Scientist: The starting design is an 85-residue minibinder against an Actinoplanes DUF1273 family protein, possibly a single domain of it.

Target: MSDFVLAGTGSRSLRTAPRGLQVEAMHLCTERVAQRVLEHGSRLVVMSGMAEGFDELLARVALRQGVRLWCVIPSKSYLRHYWGRNSLLERDRLAEAGEIVGQAWKVTYVAEQILGTTALKVDGLHINFHRNLFMTDAADDFVVWDPTSAGTAHCVKAIRQAGKWRDDMVIGPESLSRADMLPIGIVSGTPAPPEAMDRSR

Starting binder: SAVETENERERRRYKRRLKKYLRQKLLKKLATASGSIRARILRLLRRLEATGDGDDPELSRQRDEFYGDVGNEDNSPYEDEEDDQ

The two are predicted to dock like this:
């Protein structure tokens, strides 16, 4: 039996969103992954593009549930460029990305392994968009957060072009949310910090 | 063995997907193009359709130049734009 691949796409801004929205995304993502575990068992693979925000959330949910994680990363320099940019301000984000990648079942660097280049643009597409095309071709199903954000919209366009889109792939956010009215006393939507990140506090 | 050919199979599968995507993108741009831009799109489509199973680095370079000349929404790394406040 072949693997069943669930990919995700969603906004990067989730990382800094209000706590209530982060908790909502975590709940809904956890539910969707758990549902797919019930349906597919050990055949399930979760695929993350390793952007900050929703991609990160999905990867951590998969690892927490013991589901095989497939990281599809635009290039070998991607994590340093995007996650490493924020390390000087709050936490060692690059180390956190490295911990996720180190626990992954499979890691694909699209530029180097699929395209055979270190170029940032190939065939008129930025390497980040090649990552999205690769993911939408390889995956059987998708979980989507905030489909109108700029990066997510591109991935949604690729899902539609592949003929794989369903409206029920979108798990949120809700247009009207009582989470904006809840007291905020919980740390951001990041799961319990990795051991390497305890010292950032 | 199956392990030995997996990366090669993934590469070939992705290249077919990319060709299909580029064809669609060029056809969409053709629908609203005129003049020299239309002629360039038609040349790129002819070369894309003529490409066999292998990749053509020169064709890839010509597509990169075309999208640089006429602009391309897919080419901008939107992730960098969020840092411009």
């Amino acid at each position: 039996m072949s693997d069943f691949v669930l990919a995700g796409t969603g906004s990067r801004s989730l990382r800094t969103a209000p706590r209530g929205l982060q908790v909502e995304a975590m709940h809904l993502c956890t539910e969707r992954v758990a549902q797919r575990v019930l349906e597919h068992g050990s055949r399930l693979v979760v695929m993350s593009g390793m952007a900050e925000g929703f991609d990160e959330l999905l990867a951590r949910v998969a690892l927490r549930q013991g589901v095989r994680l497939w990281c599809v990363i635009p290039s070998k320099s991607y994590l340093r460029h995007y996650w490493g940019r924020n390390s000087l301000l709050e936490r060692d984000r690059l180390a956190e990305a490295g911990e996720i990648v180190g626990q992954a079942w499979k890691v694909t660097y699209v530029a180097e392994q699929i395209l055979g280049t270190t170029a940032l643009k190939v065939d008129g597409l930025h390497i980040n968009f090649h990552r999205n095309l690769f993911m939408t071709d390889a995956a059987d199903d998708f979980v989507v957060w905030d489909p109108t954000s700029a990066g997510t919209a591109h991935c949604v366009k690729a899902i539609r072009q592949a003929g794989k889109w369903r409206d029920d792939m979108v798990i949120g956010p809700e247009s009207l949310s009582r989470a904006d009215m809840l007291p905020i006393g919980i740390v951001s939507g990041t799961p319990a910090p990795p051991e390497a990140m305890d010292r950032s506090r | 063995s199956a392990v030995e050919t997996e990366n090669e199979r993934e590469r070939r599968r992705y290249k077919r997907r990319l060709k299909k995507y580029l064809r669609q993108k060029l056809l969409k741009k053709l629908a609203t193009a005129s003049g020299s831009i239309r002629a360039r799109i038609l040349r790129l489509l002819r070369r894309l359709e003529a490409t066999g199973d292998g990749d053509d680095p020169e064709l890839s370079r010509q597509r990169d130049e075309f999208y640089g000349d006429v602009g391309n929404e897919d080419n901008s790394p939107y992730e960098d734009e969020e840092d411009d406040q």

How does it sit?

Colleague: Binder helix 1 runs along target I114, H130, L133, D137 and Q161. Helix 3 meets the target's K121–G124 loop, and an acidic tail reaches target R12 and R85. All structures and outcomes here are computed, with no affinity measured.

Scientist: How would you describe the impact of D84L on binding?

Colleague: Negligible, by prediction. Binder D84, in the tail, has no steady contact, and leucine only grazes target R85. The parent sequence stays.

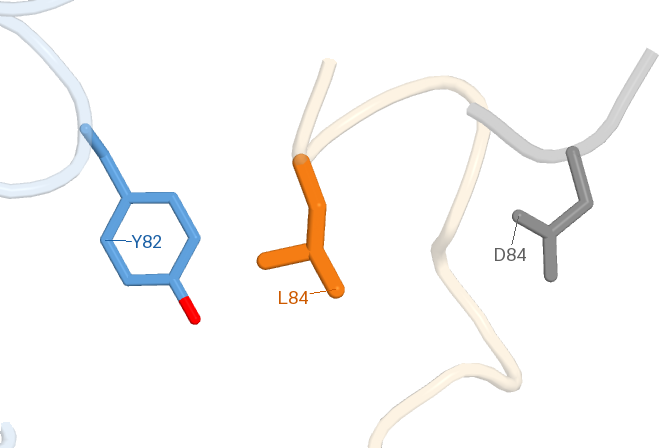
D84L near target Y82, with the old binder overlaid on the new pose, the old side chain gray, the new orange and target residues blue. Only one of the repeated predictions is pictured each time, with dashes for its possible hydrogen bonds; the description keeps to bonds found in a majority of the models.

Scientist: Does Y14E favour binding or disfavour it?

Colleague: The prediction strongly disfavours it. Binder Y14, on helix 1, nestles against target I114, L115, H130, L133 and F134 and hydrogen-bonds to H130. With glutamate, no reliable pose emerges. A charge is probably a poor replacement for a ring in this largely hydrophobic patch, and the variant is dropped.

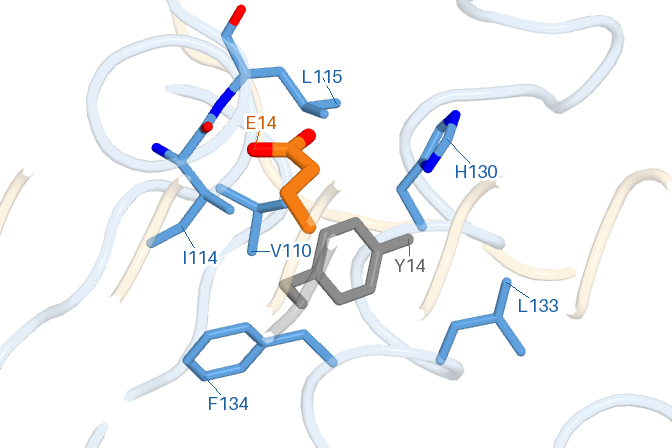
Y14E overlaid on the earlier pose, with target I114, L115, H130, L133 and F134.

Scientist: After K20H, does binding go down?

Colleague: No, it is predicted to stay level. Either side chain at this helix 1 position only brushes target Q161. Binder Q24 loses its hydrogen bond to Q161 at no evident cost, and K20 remains.

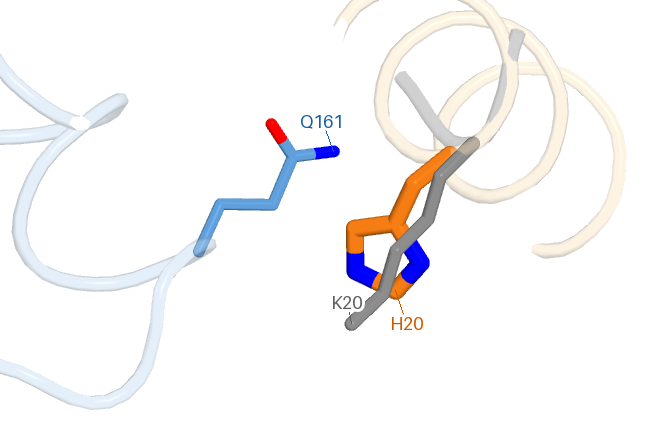
K20H beside target Q161.

Scientist: Is E79D+E82P a gain, a loss or neutral?

Colleague: Neutral, as modelled. In the tail, the shorter D79 keeps a backbone hydrogen bond to target R12 but gives up glutamate's contacts with target Y78 and R131, including a salt bridge. Position 82 goes from skimming target R12 to skimming R85. These contacts seem to matter little, and neither substitution is kept.

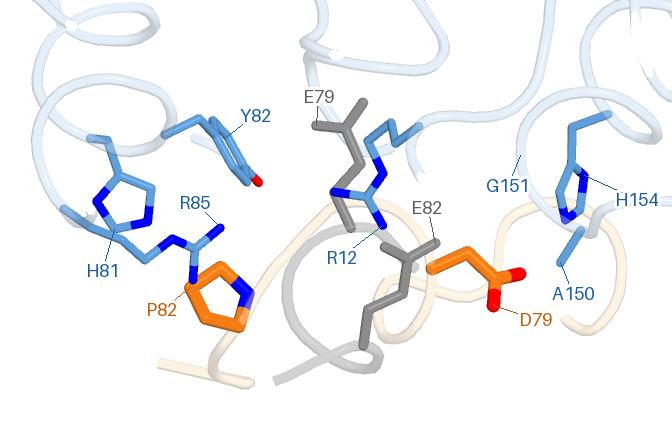
E79D+E82P with target R12, H81, Y82 and R85.

Scientist: Would you class R17K+S60E as affinity-enhancing, affinity-reducing or neutral?

Colleague: Affinity-reducing, in the prediction. On helix 1, lysine still rests on target D137 but lacks arginine's hydrogen bonds to Q161 and the A158 backbone. On helix 3, binder S60 hydrogen-bonds to target D123, whereas glutamate puts a like charge beside it. Repulsion is a plausible cause, though the substitutions come together and neither can be singled out. Both are dropped.

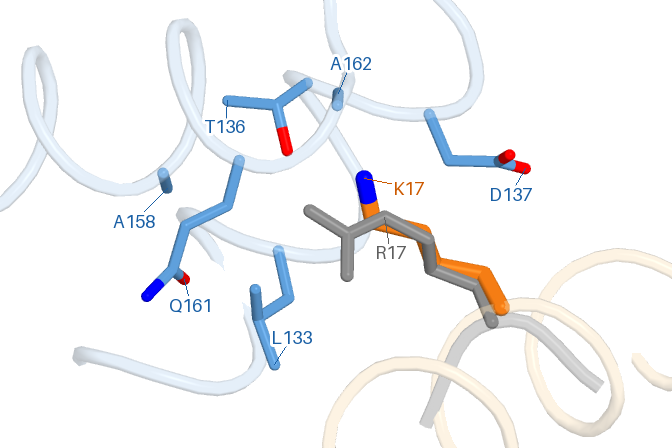
R17K with target D137, A158 and Q161.

Scientist: Would R63L be a step backward?

Colleague: No, a predicted step forward. Binder R63, on helix 3, both lies against target D123 and forms a salt bridge with it; leucine keeps only the packing. Binder R11 also gains a hydrogen bond to the target I114 backbone, while binder D83 loses its salt bridge to target R85. The contacts don't fully explain the gain, but pairing with D123's charge appears unnecessary here. R63L enters the parent sequence.

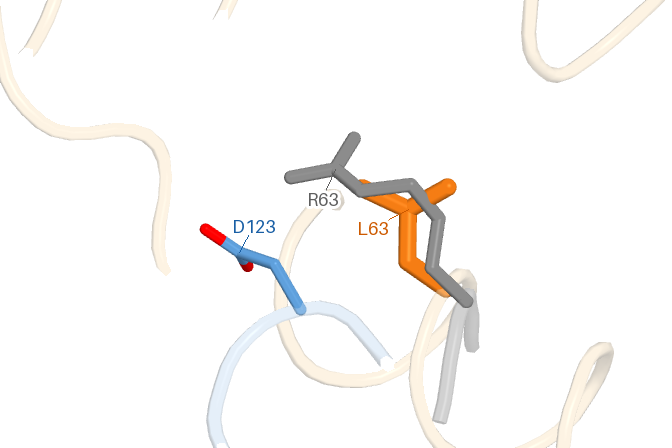
R63L against target D123.

Scientist: What impact does Y14F+D83L have?

Colleague: Negative, the model suggests. Phenylalanine touches the same hydrophobic patch but, lacking the hydroxyl, loses tyrosine's hydrogen bonds to target H130. In the tail, position 83 goes from no stable contact to grazing target R12 and A150, and neighbouring contacts rearrange. I suspect the hydroxyl, but this pair cannot isolate it. The parent sequence is unchanged.

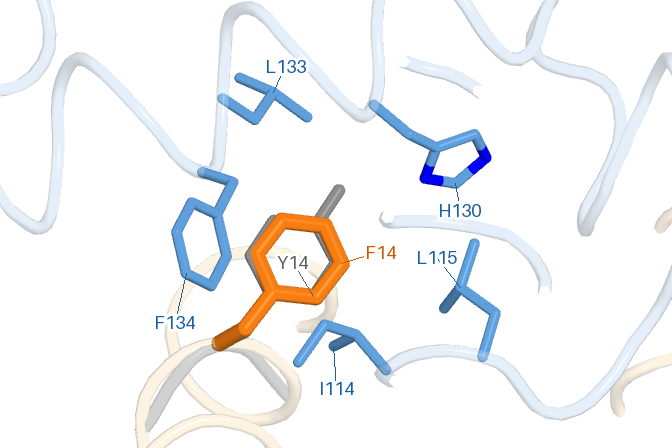
Y14F among target I114, L115, H130, L133 and F134.

Scientist: Does R17I favour binding or disfavour it?

Colleague: Neither, computationally. Isoleucine gives up arginine's hydrogen bonds to target T136, Q161 and the A158 backbone, but stays against D137 and adds L133. Nonpolar contact may compensate. R17 is retained, though its hydrogen bonds look replaceable, which points more suspicion at S60E in the earlier pair.

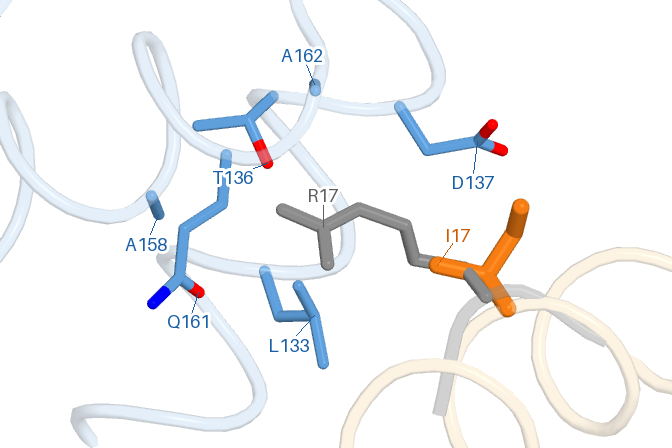
R17I with target L133, T136, D137, A158 and Q161.

Scientist: Does binding drop with E82D?

Colleague: No, it is expected to hold steady. Binder E82 now forms a salt bridge with target R12. Aspartate preserves it and adds packing and a hydrogen bond to that residue's backbone. Extra tail contacts bring no clear benefit, so E82 stays.

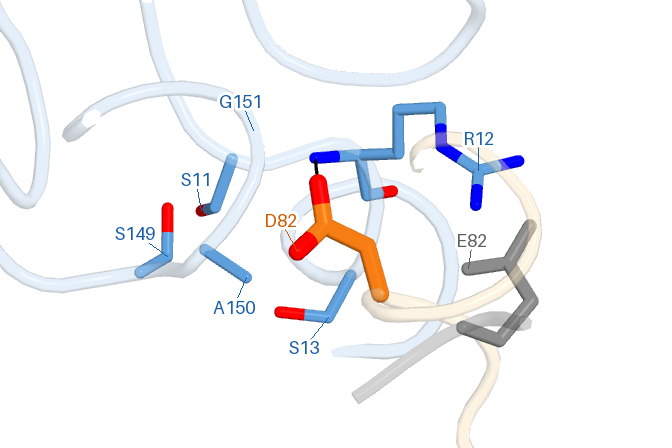
E82D beside target R12.

Scientist: Gain, loss or neutral for K20S?

Colleague: Predicted neutral. Serine, like lysine and histidine, hardly reaches target Q161, so size and charge seem unimportant at this peripheral position. It is not carried forward.

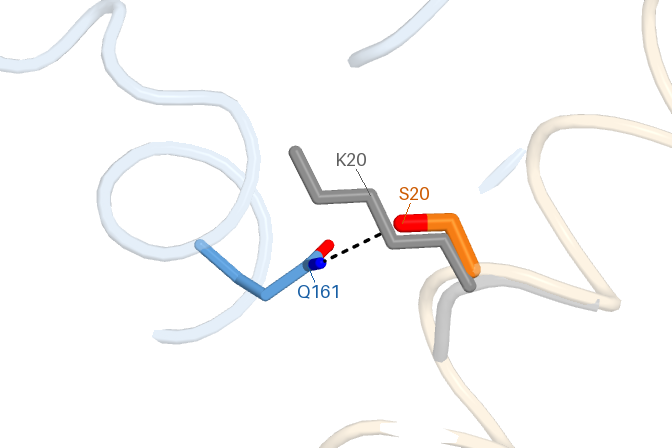
K20S near target Q161.

Scientist: How would you classify D64N for affinity?

Colleague: As enhancing predicted affinity. Binder D64, on helix 3, hydrogen-bonds to the backbone of target D123 and G124. Asparagine keeps the G124 bond and leans against target K121. Its amide can donate hydrogen bonds and carries no negative charge, which may suit a loop containing D123. D64N joins R63L in the parent sequence.

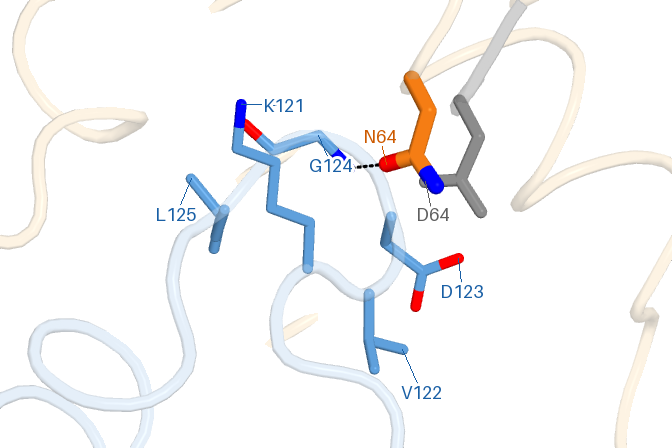
D64N at the target loop from K121 to L125.

Scientist: Would N72D+D74E set the binder back?

Colleague: No, the prediction has it moving forward. At the start of the tail, position 72 loses its hydrogen bond to the target G124 backbone and has no lasting contact. Binder D74 has a salt bridge to target K157; E74 instead lies against target L125, F129 and H154, hydrogen-bonds to H154, and pairs backbone to backbone with H126. Binder N75 also gains hydrogen bonds to target K121. Glutamate's extra reach may help, but the credit belongs to the pair, and both enter the parent sequence.

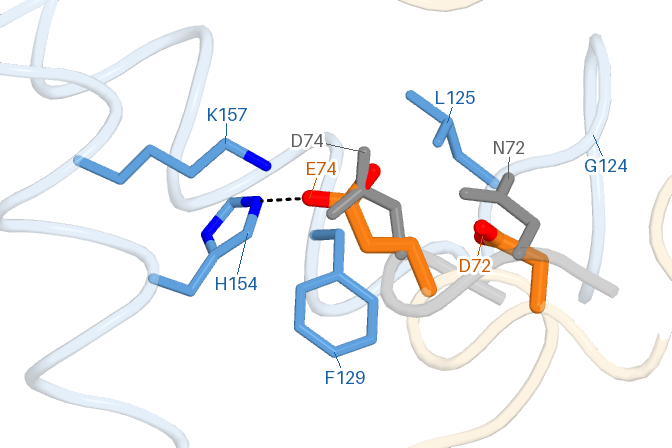
N72D+D74E with target G124, L125, F129, H154 and K157.

Scientist: How does Y21S+P77V affect binding?

Colleague: Negatively, by prediction. Binder Y21, on helix 1, spans target L125, L133 and Q161, whereas serine reaches only L133. In the tail, P77 rests on target H126, but valine contacts A150 instead, and the pose shifts. Losing the aromatic surface, proline's rigidity or both could be responsible. Neither substitution is kept.

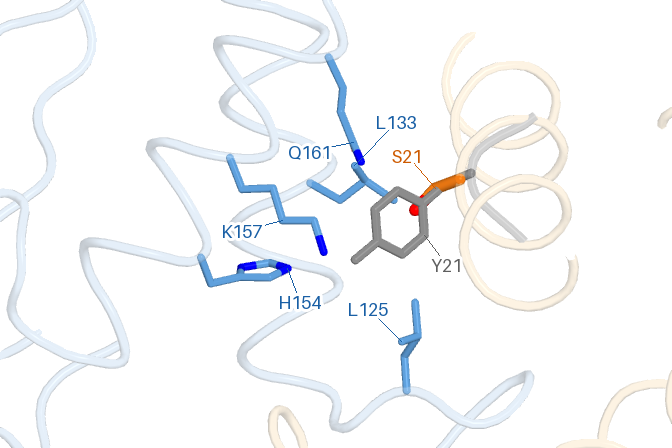
Y21S with target L125, L133 and Q161.

Scientist: Is L18Q favourable or unfavourable?

Colleague: Unfavourable, as computed. Binder L18, a helical turn from Y14, sits against target H130. Glutamine keeps that contact and adds a hydrogen bond to target D123, but binder Y14 loses its bond to the H130 backbone and binder E74 its bond to target H154. A polar amide may unsettle this packing, so leucine stays.

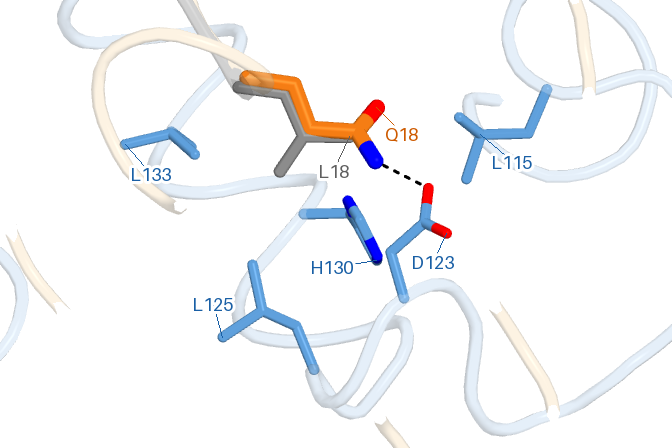
L18Q with target L115, D123, H130 and L133.

Scientist: After E79D+D84P, does binding fall?

Colleague: No, predicted binding is about the same. Binder position 79 loses a glancing contact with target R12, and position 84 has no steady partner before or after. The far tail again seems tolerant, and the parent sequence stands.

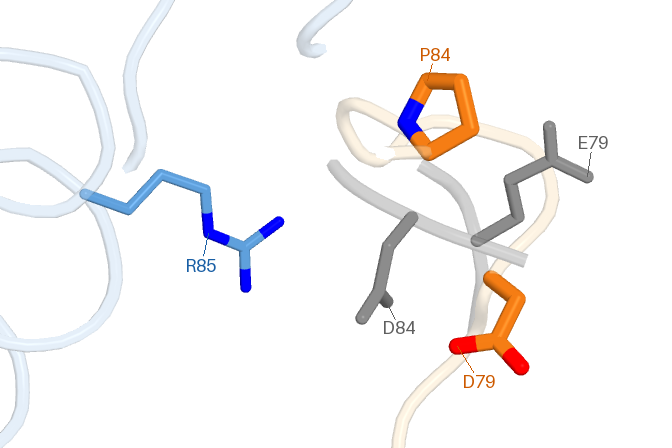
E79D+D84P near target R85.

Scientist: Which design comes out best overall?

Colleague: R63L+D64N+N72D+D74E, which is predicted to bind far better than the start, with a confidently modelled interface.

Final binder: SAVETENERERRRYKRRLKKYLRQKLLKKLATASGSIRARILRLLRRLEATGDGDDPELSRQLNEFYGDVGDEENSPYEDEEDDQ

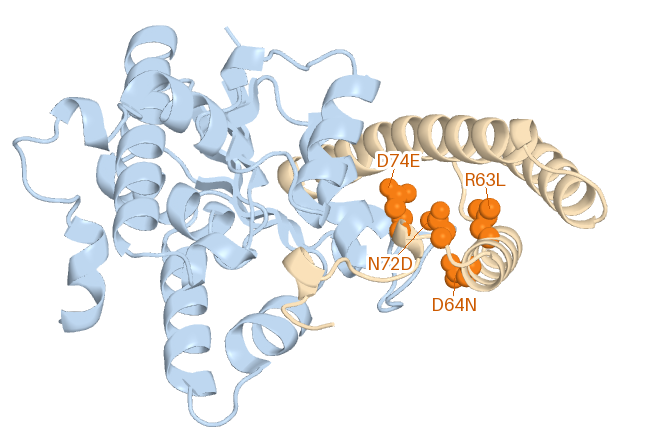
The final complex, with the target pale blue, the binder pale orange and side chains that differ from the start as orange spheres.

Scientist: What does this target want from a binder?

Colleague: The predictions favour tyrosine at binder position 14, covering the hydrophobic patch and hydrogen-bonding to target H130, with nonpolar L18 alongside. Facing the target's K121–G124 loop, they favour uncharged side chains: leucine at 63 and asparagine at 64. With evidence only from paired substitutions, they also favour small, polar S60, aromatic Y21, P77, and D72 with E74, whose side chain reaches target F129 and H154.

Position 17 accepts arginine or isoleucine, while position 20 and the tail positions 79, 82 and 84 make little difference. The predictions argue against glutamate at 14, glutamine at 18 and, more tentatively, a negative charge beside target D123.